# Design review: an antibody Fv against a DUF982 domain-containing protein

Target, from the Rhizobium/Agrobacterium group: MTTSELKVAVRPLHVEIDGVGRYRQVFSVDDLAALLLGGGWPQSAKADPAFHRALATSLDAMELYIDPETAREAFVRAAHAAGMHVLPDDMAEMRKAG

Starting design: VH: EVQLVESGGGLVQPGGSLRLSCAASGFTFSSYHMSWVRQAPGKGLEWVSVIKNDGRTAYADSVKGRFTISRHNSKNTLYLQMNSLRAEDTAVYYCARLRPSSSVWGQGTTVTVSS VL: DIVMTQSPSFLSASVGDRVTITCRASQGIRFFLAWYQQKPGKAPKLLIYAAQVLQSGVPSRFSGSGSGTEFTLTISSLQPEDFATYYCQQSGDSSSWTFGQGTKLEIK

A model of the two together, with the target as the first chain:
Amino acid sequence: MTTSELKVAVRPLHVEIDGVGRYRQVFSVDDLAALLLGGGWPQSAKADPAFHRALATSLDAMELYIDPETAREAFVRAAHAAGMHVLPDDMAEMRKAG
Amino acid sequence: EVQLVESGGGLVQPGGSLRLSCAASGFTFSSYHMSWVRQAPGKGLEWVSVIKNDGRTAYADSVKGRFTISRHNSKNTLYLQMNSLRAEDTAVYYCARLRPSSSVWGQGTTVTVSS
Amino acid sequence: DIVMTQSPSFLSASVGDRVTITCRASQGIRFFLAWYQQKPGKAPKLLIYAAQVLQSGVPSRFSGSGSGTEFTLTISSLQPEDFATYYCQQSGDSSSWTFGQGTKLEIK
């Protein structure tokens, strides 16, 4: 077994990408990149600088150039720019609304 | 100011050996995977080898067992040891830093394998 | 090694034309596909990464699409500076990063 065959783990999150209140769980920086490039990511949001930073950092993290937490933080910002909530990151704000 | 400068190319007979060097500057060399890519006269690009920032290596099938990639991080230098050279190894050899979202290339050094 | 096959290998076109170049991978590579442009005597220039994302400074007339095994590069309206050779490259396999054979785009 080589370490190049393992996906790079990220501190888990759930992103609201499958519809309002419908979340998908993410475990790796590979998953972050797949969601950013997938059909569920709003096309209009792909022009935002937050999208490009999230994708670039996710890809760099896969190559072990940077800490996966950096990619995670960029992804959360991209999700917010696209109008999506992220758990657990948004829990405090969601509790205030509830 | 990221720069890559190759050297060590030349004329060599089939079966011979040659060692290429690539001097890197303008970035933290030890943090990056580094690659060799070659281009035969009038032909396309051919990826040759990569050495990762942790020292792991991979090779194209066409060069496995004959070429060895290595790096010396404190000298900011990438190497390619080429043994058992064949006419089809004749090419311009590029040193490249290939990242998912960017690439940096040297000017290339020419290797000619001819009787 | 994953074999990358480009189509066509050679293309003659006029300024203003829309051009499409196709790249096929012998195995699935998901989105790990890059497009490069190379002009004579120059090192290759990265145009598109992750199959669809334009590199900074690349004109919007370039676009990329596809995933898995089938990928396309499109130039919506050719400019004089676009006459070059284009390569796809896969990085979906950690043990090889193979290029396609290239597509030479010449002025008609």

Binder residues carry the prefix H: or L: for the heavy or light chain, and unprefixed residues belong to the target. Numbering is sequential along each chain. Every verdict on binding came from a prediction, as did every structure; nothing was measured.

The site was mostly helical, with both hydrophobic and acidic side chains, and ran into a loop bearing Y65. In the starting design, the light chain covered much of the hydrophobic surface. L:F31 lay against A33, A34 and L37, L:A50 against L37, L:Y49 against L59, L:V53 against L55, and L:F32 against M62. L:Q52 hydrogen-bonded to K46 and the L37 backbone, and L:R30 formed a salt bridge with D30. On the heavy chain, H:R99 paired with D60 and joined H:Y32 and H:H33 around Y65. H:H33 also hydrogen-bonded to E63, and H:P100 rested on L59 and E63. This sequence served as the first working design.

## The light-chain loops and CDR-H3

Trial 1 compared L:R30N+L:S94Y with the working design, and its predicted binding was worse. The neutral asparagine gave up the salt bridge to D30. The tyrosine reached E63, whereas the serine had only grazed S4 and E5, but H:H33 lost a hydrogen bond to E63. The new packing may not have repaid the lost polar contacts, and the pair was dropped.

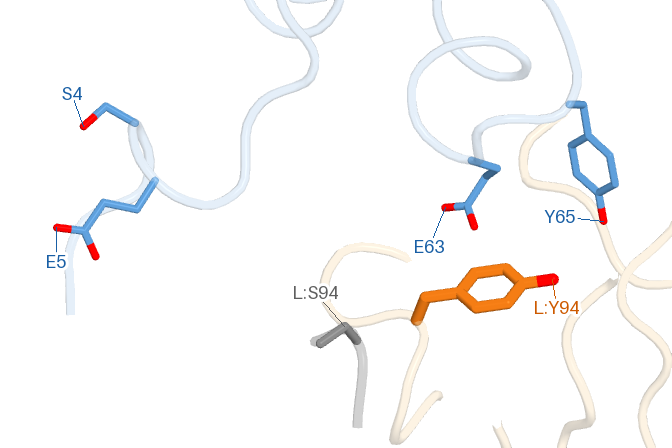
L:S94Y is shown with S4, E5, E63 and Y65, with the old side chain in gray, the new one in orange and target residues in blue. Each close-up shows one of several predicted models, with close polar atoms joined by dashes; the discussion ignores those that don't recur across predictions.

Trial 2 introduced H:R99P+L:Y49N, and the computed consequence for complex formation was a loss. Proline kept neither the arginine's salt bridge to D60 nor its packing against Y65. The small, polar asparagine hardly reached L59, and H:P100 also lost contact with that leucine. Either the missing charge pair or the poorer hydrophobic cover could have been responsible, and neither mutation was kept.

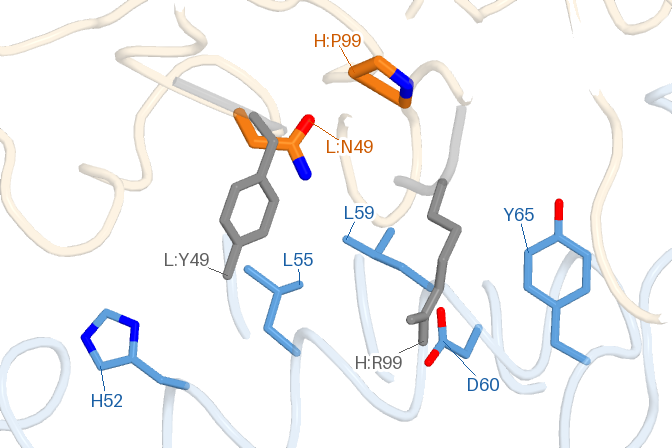
L:Y49N and H:R99P are shown with target residues H52, L55, L59, D60 and Y65.

In trial 3, the model suggested that H:P100L+L:W97R raised affinity. Leucine preserved the packing against L59 and E63 and added a backbone hydrogen bond to E63, plausibly because it has the amide hydrogen that proline lacks. L:R97 formed a salt bridge with the same glutamate, where tryptophan had made no lasting contact. H:S101 settled against A56, although H:H33 lost hydrogen bonds to E63 and Y65. Both mutations suited an exposed carboxylate, so the credit could not be divided. Both entered the working design.

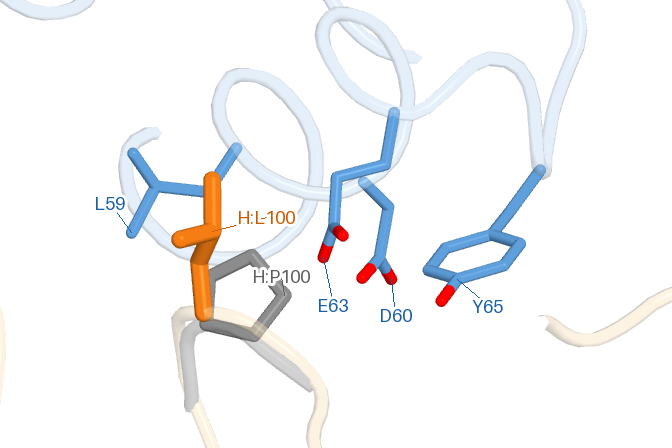
H:P100L is shown with L59, D60, E63 and Y65.

Trial 4 tested H:R99Y alone, and its predicted binding was far worse. The arginine had paired with D60 and lain against Y65. The variant could not be placed reliably on the target, so there were no new contacts to read. Tyrosine offers a flat surface but no positive charge, which suggested that the pairing with D60 mattered. The arginine stayed.

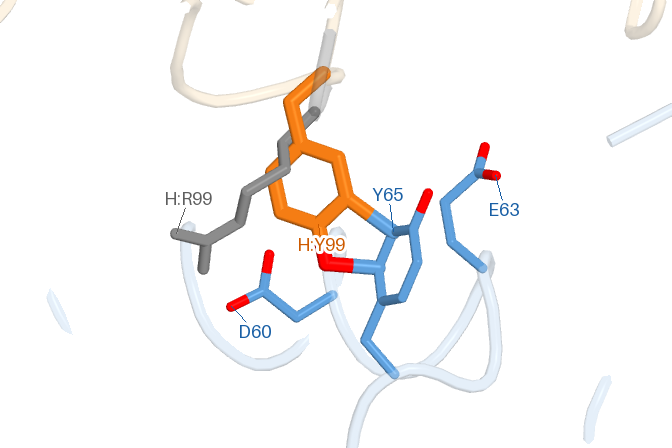
H:R99Y is shown with D60, E63 and Y65.

Trial 5, H:L98K+L:F31I, brought a large loss in modelled complex formation. H:L98 had only brushed E63 and Y65, while L:F31 had packed against L37. Again, no dependable arrangement of the complex emerged. A charge at the base of CDR-H3 might have disturbed the loop, or the branched isoleucine might have been a poor substitute for a flat ring. The pair was discarded.

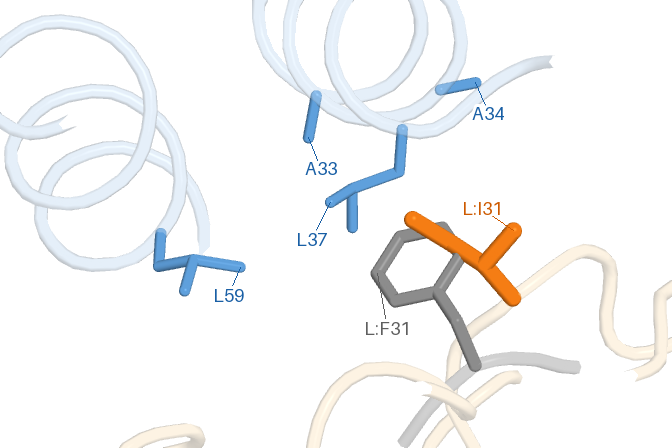
L:F31I is shown with A33, A34, L37 and L59.

In trial 6, H:R99P+L:R97N left predicted affinity lower than before. The salt bridges to D60 and E63 both disappeared, along with the packing of H:R99 against Y65, and neither replacement held a contact of its own. L:Q52 regained its hydrogen bond to K46, apparently too little to offset the removal of two cations from an acidic surface. Both arginines were retained.

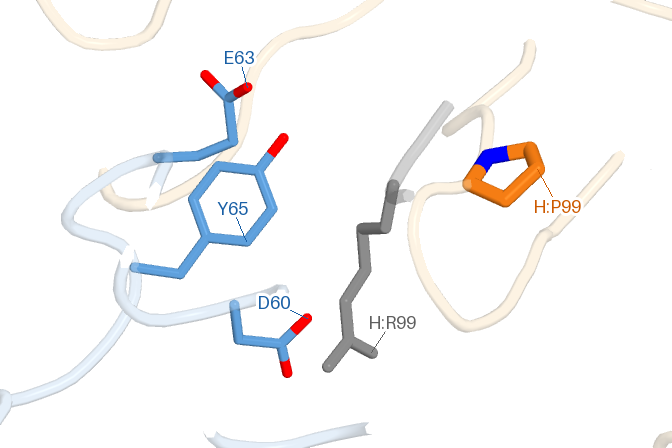
H:R99P is shown with D60, E63 and Y65.

## The Y65 loop and the target's N-terminus

Trial 7 set H:N53L against the working design, and its computed binding was equivalent. The asparagine in CDR-H2 had skimmed E63, L64 and Y65. Leucine packed against the Y65 ring, and H:H33 recovered its backbone hydrogen bond to Y65. A hydrophobic side chain was a reasonable neighbor for that ring, but the extra contacts brought no evident benefit, and the mutation was not adopted.

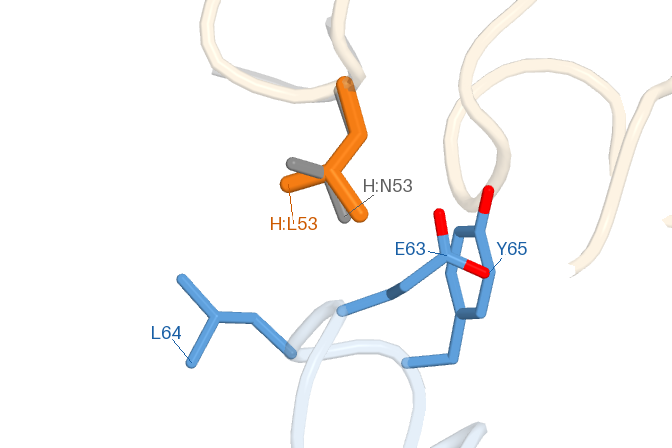
H:N53L is shown with E63, L64 and Y65.

Trial 8 made L:R30N+L:F31A, and the predicted effect on complex formation was a loss. L:R30 had been bridging to both E5 and D30, whereas asparagine only brushed M1. Alanine kept just a trace of the phenylalanine's contact with L37, and the binder shifted on the target. These neighboring CDR-L1 residues may together have helped to seat the light chain, and both were left as they had been.

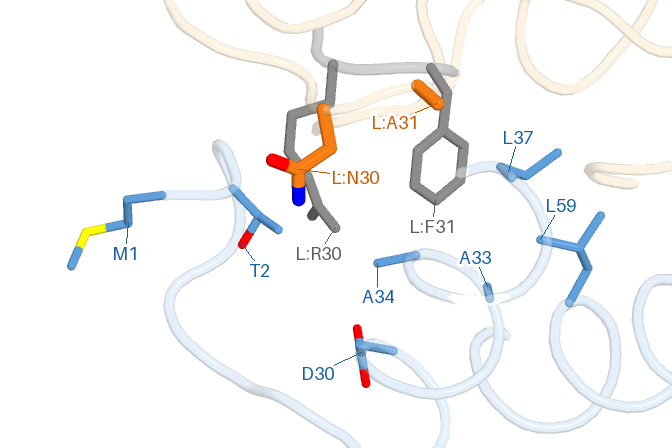
L:F31A and L:R30N are shown with M1, T2, D30, A33, A34, L37 and L59.

In trial 9, the model indicated that L:G92Y increased affinity. The glycine in CDR-L3 had made no persistent contact, while the tyrosine's backbone hydrogen-bonded to the backbone of M1. That bond did not involve the ring, so the contacts explained the gain only in part. Replacing a flexible glycine with a bulkier residue may have steadied the loop. L:Y92 joined the working design.

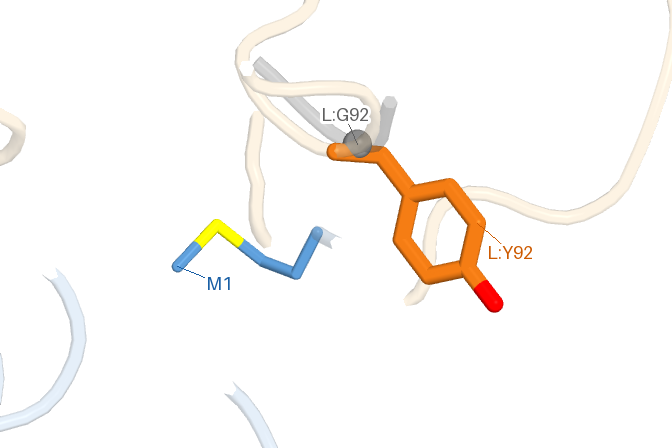
L:G92Y is shown with M1.

Trial 10 repeated H:N53L on this new background, and its predicted binding was again equivalent. Glancing contacts with L64 and Y65 gave way to packing against Y65, much as before. The agreement between the two backgrounds suggested that more cover for Y65 from CDR-H2 was worth little. The asparagine remained.

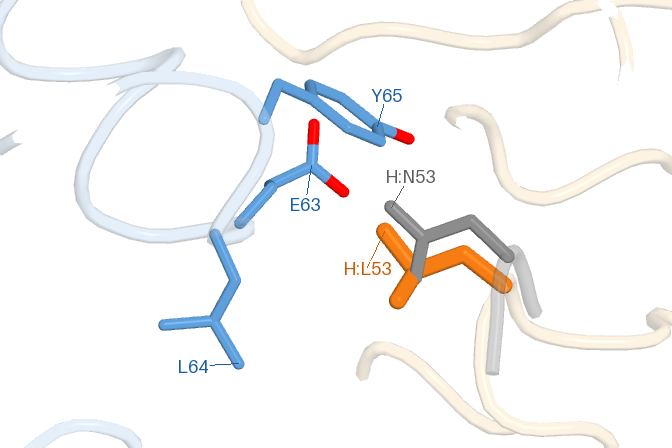
H:N53L is shown beside E63, L64 and Y65.

Trial 11, H:H33D, made no appreciable difference to computed complex formation. The histidine had packed against Y65. Aspartate kept that contact and added a hydrogen bond to Y65, but it also put a negative charge near E63. The bond and the repulsion may have cancelled, and the mutation was not carried forward.

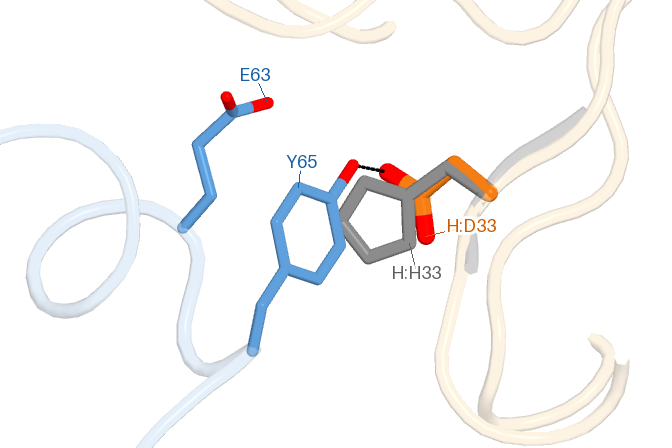
H:H33D is shown with E63 and Y65.

In trial 12, L:Y92W left modelled affinity about where it was. The backbone hydrogen bond to M1 vanished, and tryptophan made only a marginal contact with T2. This argued against that bond as the source of the gain in trial 9. An effect on loop shape, available to either aromatic residue, fitted both results better. Tyrosine was kept.

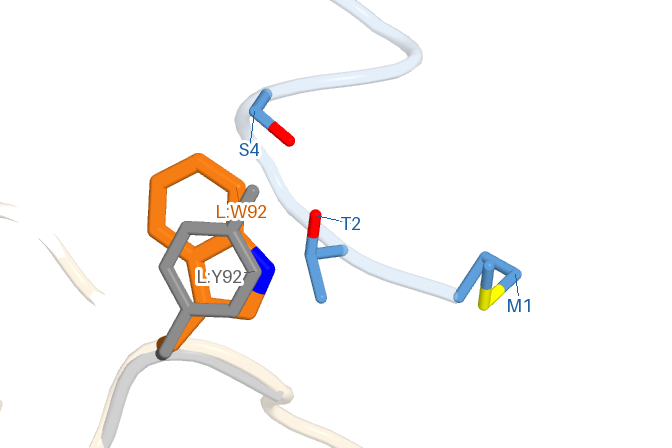
L:Y92W is shown with M1, T2 and S4.

## The helical face and its rim

Trial 13 compared H:S101R+L:F32S with the working design, and its predicted binding was better. Arginine kept the serine's contact with A56 and reached D60, joining H:R99 at that carboxylate. L:S32 gave up the phenylalanine's packing against M1, L6 and M62. Around these changes, H:L100 picked up M62, L:F31 picked up A33, L:R30 switched from D30 to D31, and L:Y49 lost a contact with L55. The added salt bridge was a plausible cause, but removing the ring may also have let its neighbors settle. Both mutations entered the working design.

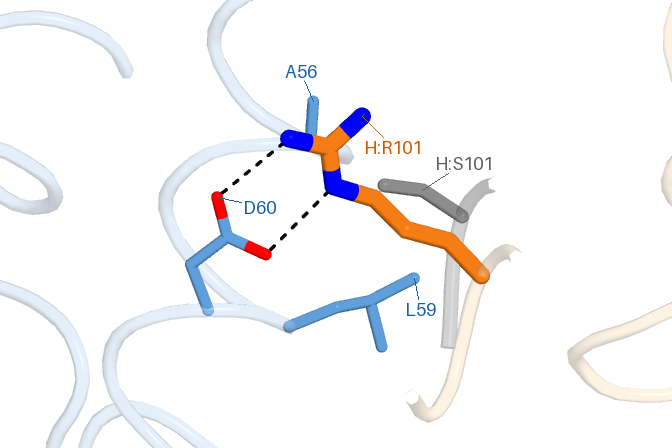
H:S101R is shown with A56, L59 and D60.

Trial 14 introduced H:H33F+L:F31L, and the modelled result was a large loss in complex formation. H:F33 preserved the contacts with Y65 but, lacking a polar ring atom, lost the histidine's hydrogen bond to the E63 backbone. L:L31 touched only L37, where phenylalanine had spanned A33, A34, L37 and M62. L:Y92 gained a contact with S4. The earlier tolerance of H:H33D made the shrunken hydrophobic patch the likelier cause, though the mutations were not separated. Neither was kept.

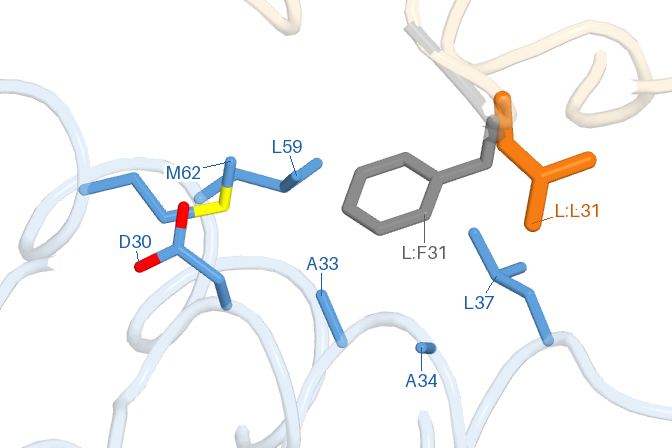
L:F31L is shown with D30, A33, A34, L37, L59 and M62.

In trial 15, the model suggested that H:L98E+L:D93E left affinity essentially unchanged. Neither original residue had engaged the target firmly. H:E98 gained a backbone hydrogen bond to Y65 but sat near the like charge of E63, and L:E93 came similarly close to E5. H:L100 lost its contact with L59, and L:R97 lost its salt bridge to E63. These mostly unfavorable changes did not explain the neutral outcome. The pair was not adopted.

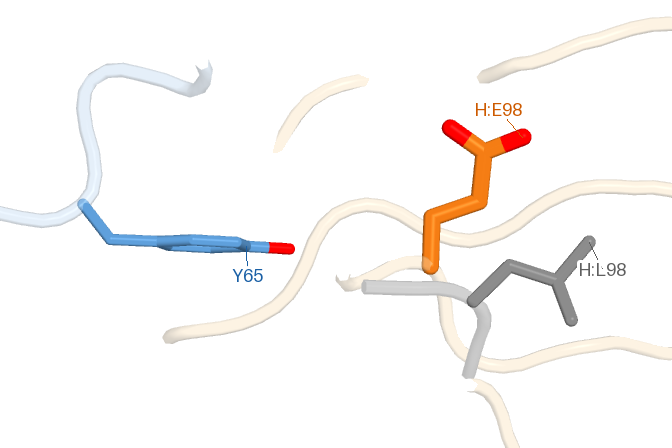
H:L98E is shown with Y65.

Trial 16 tested H:S31V, and its computed binding was on a par with that of the working design. Serine and valine alike only grazed Y65, so this CDR-H1 position probably lay too far out for the change in polarity to matter. The serine stayed.

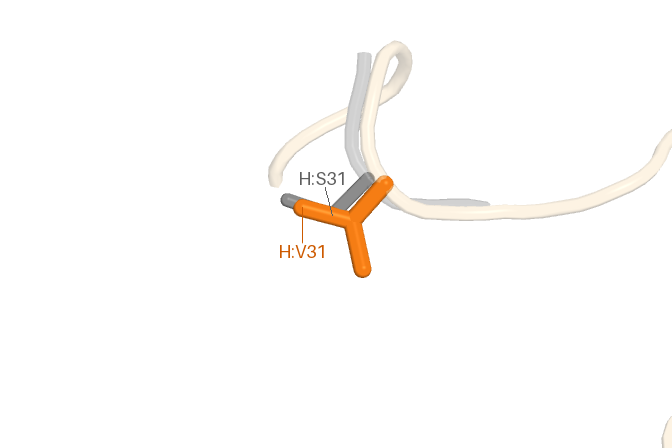
H:S31V is shown with no target residue near enough to be drawn.

## The interface as a whole

The best design carried H:P100L+H:S101R+L:F32S+L:G92Y+L:W97R. Its predicted binding was far better than that of the starting design, and its interface was modelled with confidence.

Final design: VH: EVQLVESGGGLVQPGGSLRLSCAASGFTFSSYHMSWVRQAPGKGLEWVSVIKNDGRTAYADSVKGRFTISRHNSKNTLYLQMNSLRAEDTAVYYCARLRLRSSVWGQGTTVTVSS VL: DIVMTQSPSFLSASVGDRVTITCRASQGIRFSLAWYQQKPGKAPKLLIYAAQVLQSGVPSRFSGSGSGTEFTLTISSLQPEDFATYYCQQSYDSSSRTFGQGTKLEIK

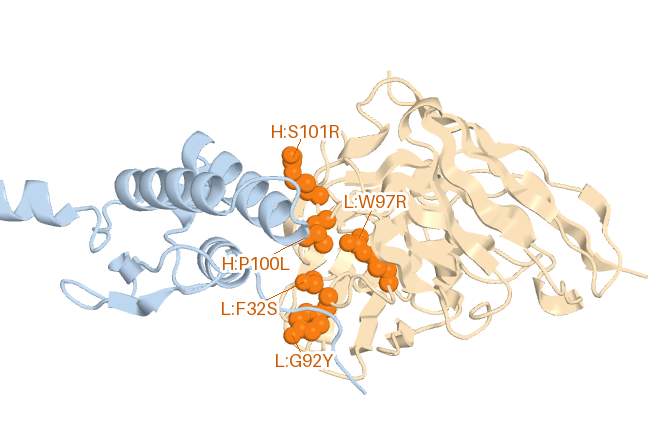
The whole final complex is shown with the target in pale blue, the binder in pale orange and the side chains that differ from the start as orange spheres.

The predictions favored positive charge facing the target's acidic residues: H:R99 and H:R101 at D60, L:R97 at E63, and L:R30 at D30 or D31. The evidence was strongest for H:R99, the only one of these changed alone, while the L:R97 salt bridge was once lost without an evident cost.

They also favored broad hydrophobic cover of the helices. This came from the aromatic ring of L:F31 over A33, A34, L37 and M62, from L:Y49 on L59, and from H:L100, which combined packing with a backbone hydrogen bond to E63. L:A50 and L:Q52 at L37, and H:Y32 at Y65, contributed contacts but were never varied. An aromatic residue was preferred to glycine at L:92, although it was not among the final steady contacts.

The changes to avoid were those that stripped arginines from the acidic surface or replaced L:F31 with a smaller aliphatic residue. Every such variant was predicted to bind worse, though L:F31 was always mutated alongside another position. Acidic residues near E63 or E5, and extra hydrophobic bulk at H:31 or H:53 beside Y65, brought no predicted gain.